Scientist: The target is a DsrH/TusB family sulfur relay protein from Kangiella: MKTLYILNNPQLFNQCSSAMNEEDALLLIENAVLLSDQLEPRPNYFVLEEDLIARGLNNNLEWQTKNYEGFVQLTLDCDKSVSWL

The starting minibinder is: MSELIASMEFGELTLKNGEKVPALEIRTKDGYVFVHVVENEEEAEFIAGLFSDPEVQEVLKEHIHLLAAMSPKHIVAYLEQNYGIKVPRRFQ

Co-folded model of the target and the binder:
Amino acid sequence: MKTLYILNNPQLFNQCSSAMNEEDALLLIENAVLLSDQLEPRPNYFVLEEDLIARGLNNNLEWQTKNYEGFVQLTLDCDKSVSWL
Amino acid sequence: MSELIASMEFGELTLKNGEKVPALEIRTKDGYVFVHVVENEEEAEFIAGLFSDPEVQEVLKEHIHLLAAMSPKHIVAYLEQNYGIKVPRRFQ
Repeated sequence: MKTLYILNNPQLFNQCSSAMNEEDALLLIENAVLLSDQLEPRPNYFVLEEDLIARGLNNNLEWQTKNYEGFVQLTLDCDKSVSWL
Repeated sequence: MSELIASMEFGELTLKNGEKVPALEIRTKDGYVFVHVVENEEEAEFIAGLFSDPEVQEVLKEHIHLLAAMSPKHIVAYLEQNYGIKVPRRFQ
């Protein structure tokens, strides 16, 4: 079973990441997109492009991005999503 | 309940380490599961109330996989910006 974890509060990253399995995906949204400038990218880590743009972030660590259509595709690719707010 | 949502249930999410956190589980009629970690039952009722709103349900017909995964604040902003829907103050 593959689960999509959605994080909007950057202070909850450690709790959220400790719940994830290797095959799970992480999507950063809202203020949590700031973590894409602090943490190393991984193949299962994604960041919402719209929220990077809204905050003037350049994605210098080259995290994989998704727009809203990609967000929907991530939910369809997983059996379950968990929003860690 | 909308024609797309099968159930919304407040309960607990069990993490892989055995820890339990309060959560609202939303199941769609086509078999998807969306879980919102919440602080308490009152927050879960707020989210469930939002998804019971007739204007929100109309948008759900086309955007359930996006809206069901979003936070209440994000849903409110999305609806106002993209559809001009003013969500009642009790949901903000």

Colleague: Every structure and binding effect we discuss is computed, not measured.

Scientist: L15M, V33L and M70Q: keep or toss, binding-wise?

Colleague: Either; predicted binding is about the same, so the starting design stays. Binder Leu33 preserves the backbone hydrogen bond to target Ser81 and the packing against Lys80. Binder Met15 adds target Ala19, while Gln70 trades target Tyr68 for Phe71.

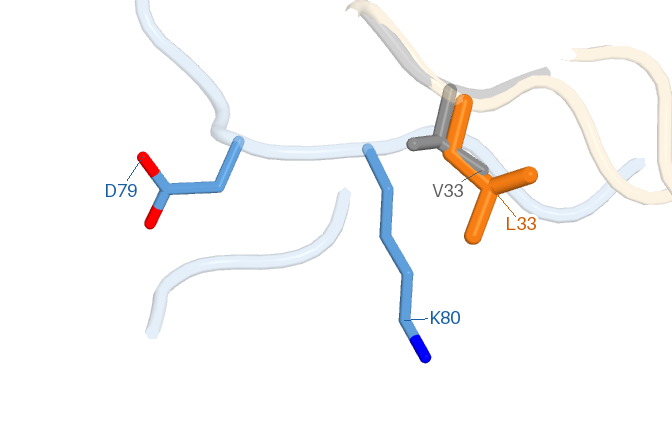
V33L beside target Asp79 and Lys80, with the old side chain gray, the new one orange and target residues blue. These views use one predicted model apiece and draw its polar contacts as dashes; the text follows the consensus of the predictions, so the two can differ.

Scientist: Are L15I and L66F tolerated without loss of affinity?

Colleague: Yes, modelled affinity is essentially unchanged, and neither is adopted. Binder Ile15 adds target Ala19 to its Trp84 contact. The binder's loop residue Phe66 keeps target Tyr68 and Phe71 but loses Val72.

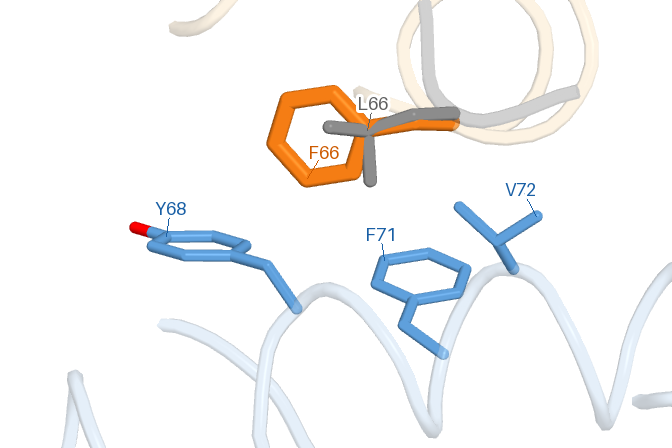
L66F with target Tyr68, Phe71 and Val72.

Scientist: Can the L4I, L66F, A69G mutant out-bind the starting design?

Colleague: It is predicted to, and all three carry forward. Binder Phe66 now meets target Tyr68, Phe71 and Val72, a plausible setting for an aromatic ring. Binder Gly69 gives up target Phe71 but keeps its backbone hydrogen bond to Ser83. Binder Ile4 makes no lasting contact. No single replacement can take the credit.

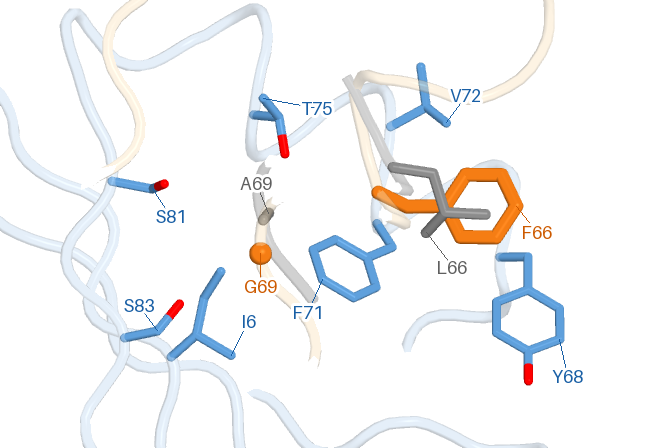
L66F and A69G near target Tyr68, Phe71, Val72 and Ser83.

Scientist: Do L15M, V35T and I47M sacrifice binding strength?

Colleague: Yes, predicted strength drops. Binder Thr35, in the strand that pairs with the target, retains backbone bonds to target Ser81 and Ser83, but sets a polar side chain against greasy Val82, possibly at a cost. Binder Met15 and Met47 keep the old contacts, while Val33 loses target Lys80.

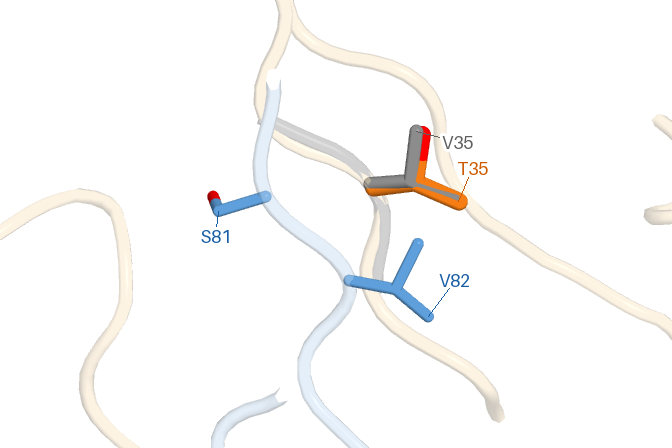
V35T with target Ser81 and Val82.

Scientist: How's binding affected by H36M and H74S?

Colleague: Positively, in the predictions, making this the best design so far. Binder Met36 keeps target Leu85, a natural hydrophobic partner, and releases Ser83. The smaller binder Ser74, in a helix, still hydrogen-bonds to target Glu30. New hydrogen bonds join binder Lys16, Val37 and Gly69 to target Asn21, Leu85 and Asn8, respectively, perhaps outweighing the packing lost at binder Met70.

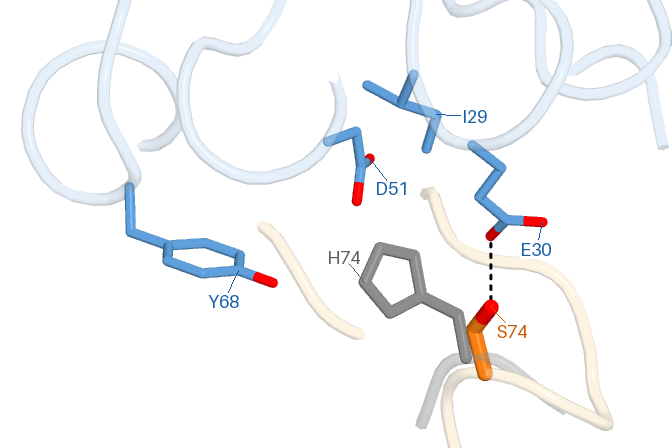
H74S with target Ile29, Glu30 and Tyr68.

Scientist: Evaluate the effect of L15V and Y32I on affinity.

Colleague: Computed affinity falls sharply. Binder Tyr32 rested on target Leu76, whereas Ile32 only grazes that helix, suggesting the ring's reach matters. Binder Val15 still meets target Trp84, but the three newly gained hydrogen bonds disappear.

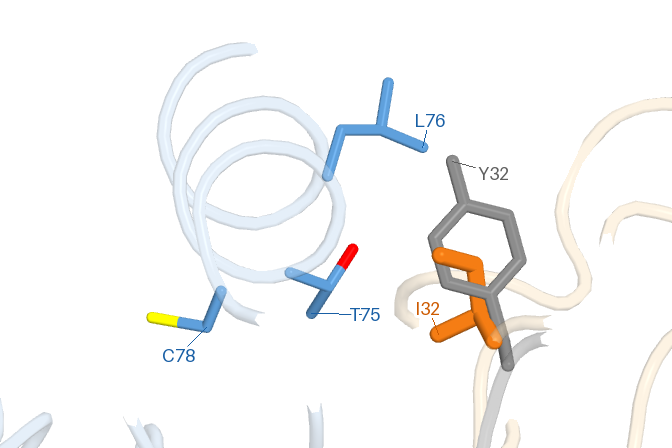
Y32I with target Thr75, Leu76 and Cys78.

Scientist: L15N and F34E: keep or toss?

Colleague: Toss; predicted binding worsens. Binder Asn15 leaves target Trp84 and hydrogen-bonds to Gln15's backbone. Binder Glu34 exchanges packing on target Thr75 for hydrogen bonds to Ser81 and Ser83. Those bonds may not repay the lost hydrophobic contact and the cost of drawing polar groups out of water.

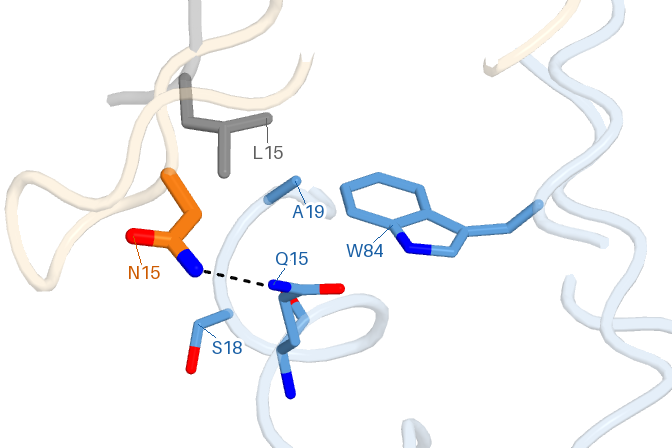
L15N with target Gln15, Ser18, Ala19 and Trp84.

Scientist: Are V21I and V33I tolerated?

Colleague: No, much of the modelled affinity is lost. Binder Ile33 keeps valine's contacts, and Ile21 gains target Trp84. The backbone bond from binder Val37 to target Leu85 goes, but the contacts hardly explain so large a drop.

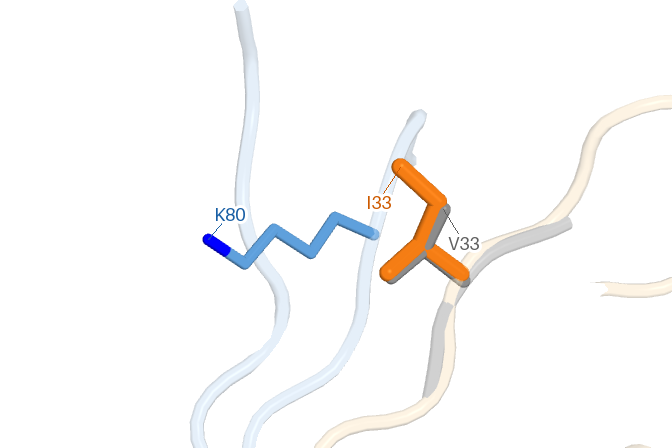
V33I beside target Lys80.

Scientist: Can F66K with G69R out-bind the best design so far?

Colleague: No, it is predicted to fall far short. Binder Lys66 loses the ring's packing on target Tyr68 and Phe71. Binder Arg69 reaches target Ile6, Phe71, Thr75 and Ser81, but forfeits glycine's backbone bonds to Asn8 and Ser83. Two positive charges probably suit this largely hydrophobic patch poorly.

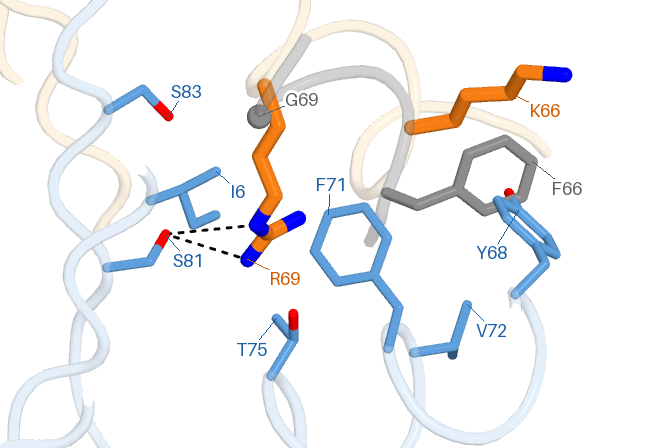
G69R and F66K near target Ile6, Tyr68, Phe71 and Thr75.

Scientist: Do M1Q, K20R and Y32F sacrifice binding strength?

Colleague: No, predicted strength improves, and all three join the best design so far. Binder Phe32 lies against target Leu76 as tyrosine did, and shedding the hydroxyl may suit that nonpolar neighbor. Binder Gln1 and Arg20 have no persistent target contact, so the source of the gain is uncertain.

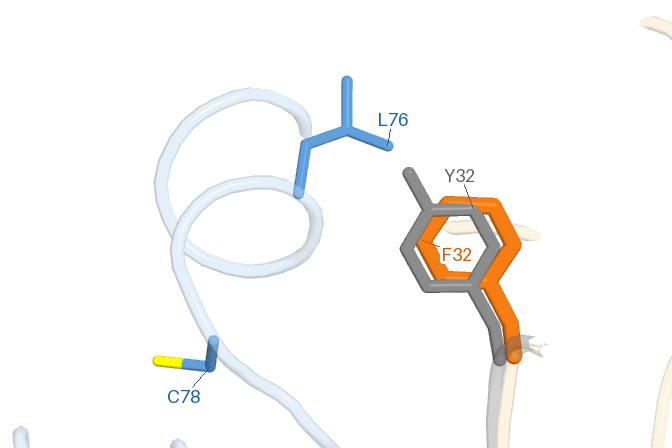
Y32F with target Leu76 and Cys78.

Scientist: How's binding affected by V37W, H65W and G69T?

Colleague: Very negatively in the predictions, with no reliable bound arrangement. Previously, binder Val37 paired with target Ser83 and Leu85, His65 lay along target Val72, Thr75 and Leu76, and Gly69 bonded through its backbone. All three replacements add bulk, so crowding is plausible.

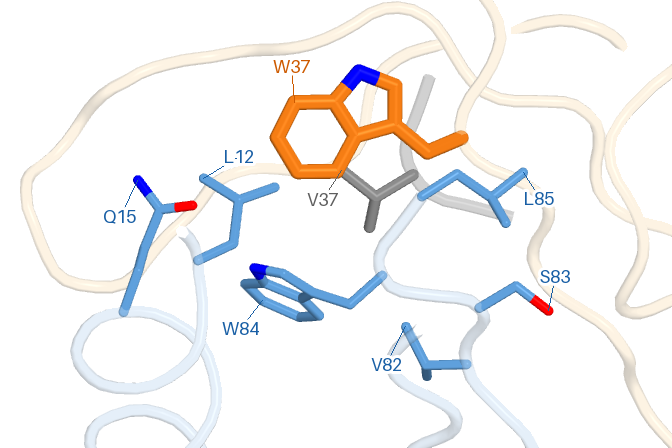
V37W with target Ser83, Trp84 and Leu85.

Scientist: Evaluate K16Y, V37R and H65S.

Colleague: Expected affinity decreases greatly, and the binder cannot be placed with confidence. Binder Lys16 had hydrogen-bonded to target Met20 and Asn21. Binder Arg37 puts a long, charged side chain where valine met target Trp84, and Ser65 is probably too short to cover the target helix. Any of these could contribute.

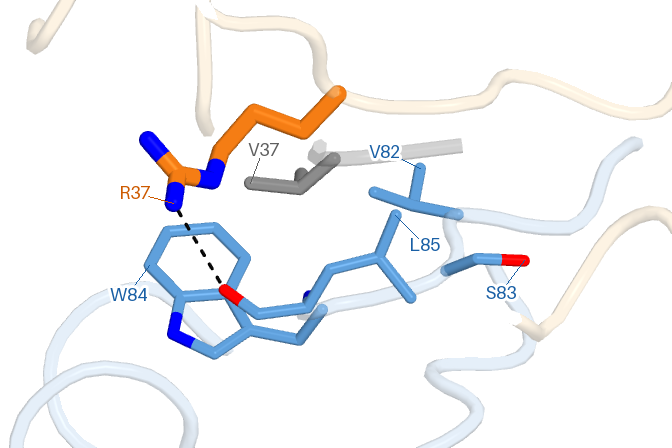
V37R with target Val82, Ser83, Trp84 and Leu85.

Scientist: L13Q and V37A: keep or toss?

Colleague: Toss; computed binding weakens. Binder Ala37 retains both backbone bonds and touches target Trp84, though presumably with less surface. Binder Gln13 loses leucine's faint contact with target Val82. Binder Lys16 also switches partners, forming a salt bridge with target Asp24.

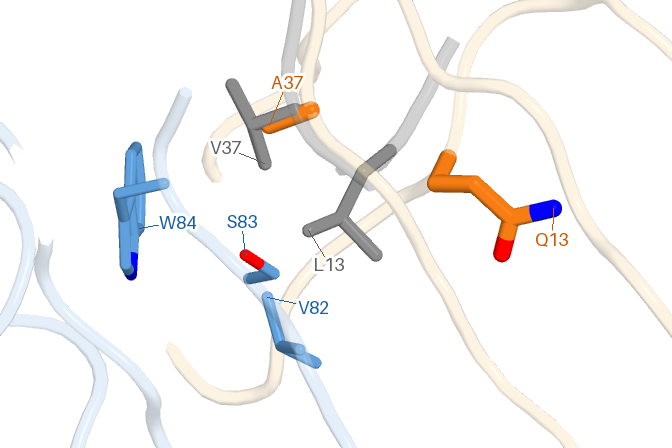
V37A and L13Q with target Val82, Ser83 and Trp84.

Scientist: Are F32Y, F66L and G69R tolerated?

Colleague: No, the predicted loss is large. Binder Tyr32 and Leu66 restore starting residues, yet neither regains its original packing. Binder Arg69 again lies against target Ile6, Phe71 and Thr75 without glycine's backbone bonds, and may be pushing its neighbors away.

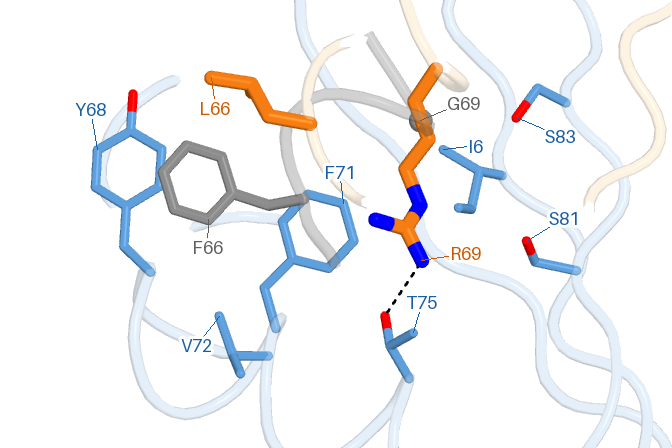
G69R and F66L near target Ile6, Tyr68, Phe71 and Thr75.

Scientist: Can V59E, G69R and S71A together out-bind the best design so far?

Colleague: No, modelled binding is far weaker, and the binder shifts position. Its Ala71 loses serine's hydrogen bonds to target Glu30, Arg69 packs only against target Thr75, and Glu59 stays clear of the target. Keeping binder Phe66 does not rescue this mutant.

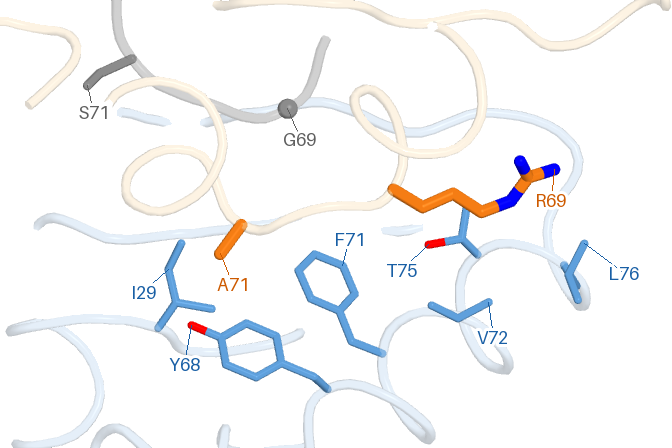
G69R and S71A near target Ile29, Phe71 and Thr75, with the old binder laid onto the new pose.

Scientist: Do L15I and A68S sacrifice binding strength?

Colleague: Yes, according to the predictions. Binder Ile15 keeps target Trp84 and adds Ala19, while binder Ser68, like alanine, only brushes target Ser83. These contacts don't explain the decline.

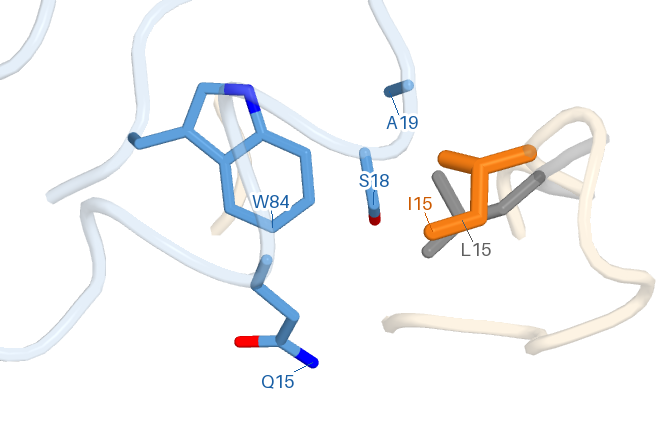
L15I with target Ala19 and Trp84.

Scientist: How's binding affected by F66A and G69R?

Colleague: The predicted effect is strongly negative. Binder Ala66 no longer reaches target Tyr68 or Phe71. Binder Arg69 hydrogen-bonds to target Thr75 and Ser81, but glycine's backbone bonds vanish and binder Phe34 loses Thr75. Every mutant with Arg69 shares those losses, which implicates the arginine, although it never appears alone.

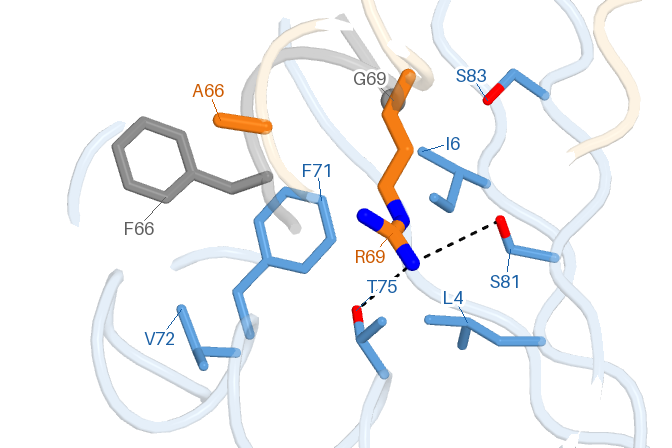
G69R and F66A near target Ile6, Phe71, Thr75 and Ser81.

Scientist: Which design is best overall, and what does this target want?

Colleague: The best combines M1Q, L4I, K20R, Y32F, H36M, L66F, A69G and H74S. It has a confidently modelled interface and is predicted to bind far better than the starting design.

Its sequence is: QSEIIASMEFGELTLKNGERVPALEIRTKDGFVFVMVVENEEEAEFIAGLFSDPEVQEVLKEHIHFLAGMSPKSIVAYLEQNYGIKVPRRFQ

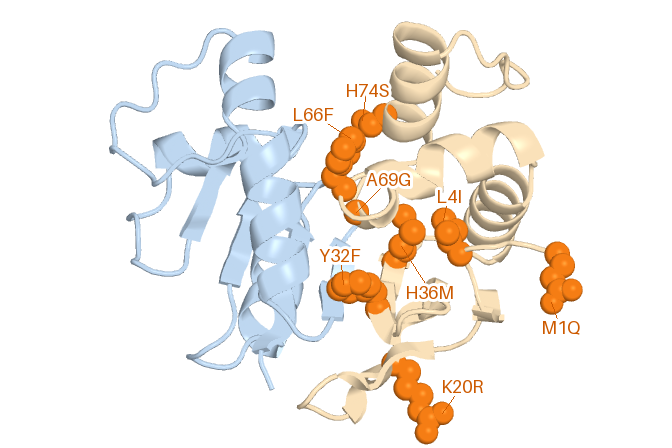
The final complex, target pale blue and binder pale orange, with side chains that differ from the start as orange spheres.

Colleague: The predictions favor a binder strand whose Val33, Val35 and Val37 pair through their backbones with target Ser81, Ser83 and Leu85. Around it, they favor hydrophobic binder side chains: Leu15 on target Trp84, Met36 on target Leu85, and phenylalanines at 32, 34 and 66 against the target helix spanning Tyr68 to Leu76, alongside binder His65.

They also favor a tiny residue at binder 69, serines at binder 71 and 74 bonding to target Glu30, and binder Lys16 reaching target Met20 and Asn21. They argue against bulk at binder 37 or 69, charge at 34 or 66, and losing the ring at 32. Because replacements always come in groups, each of these preferences remains an inference.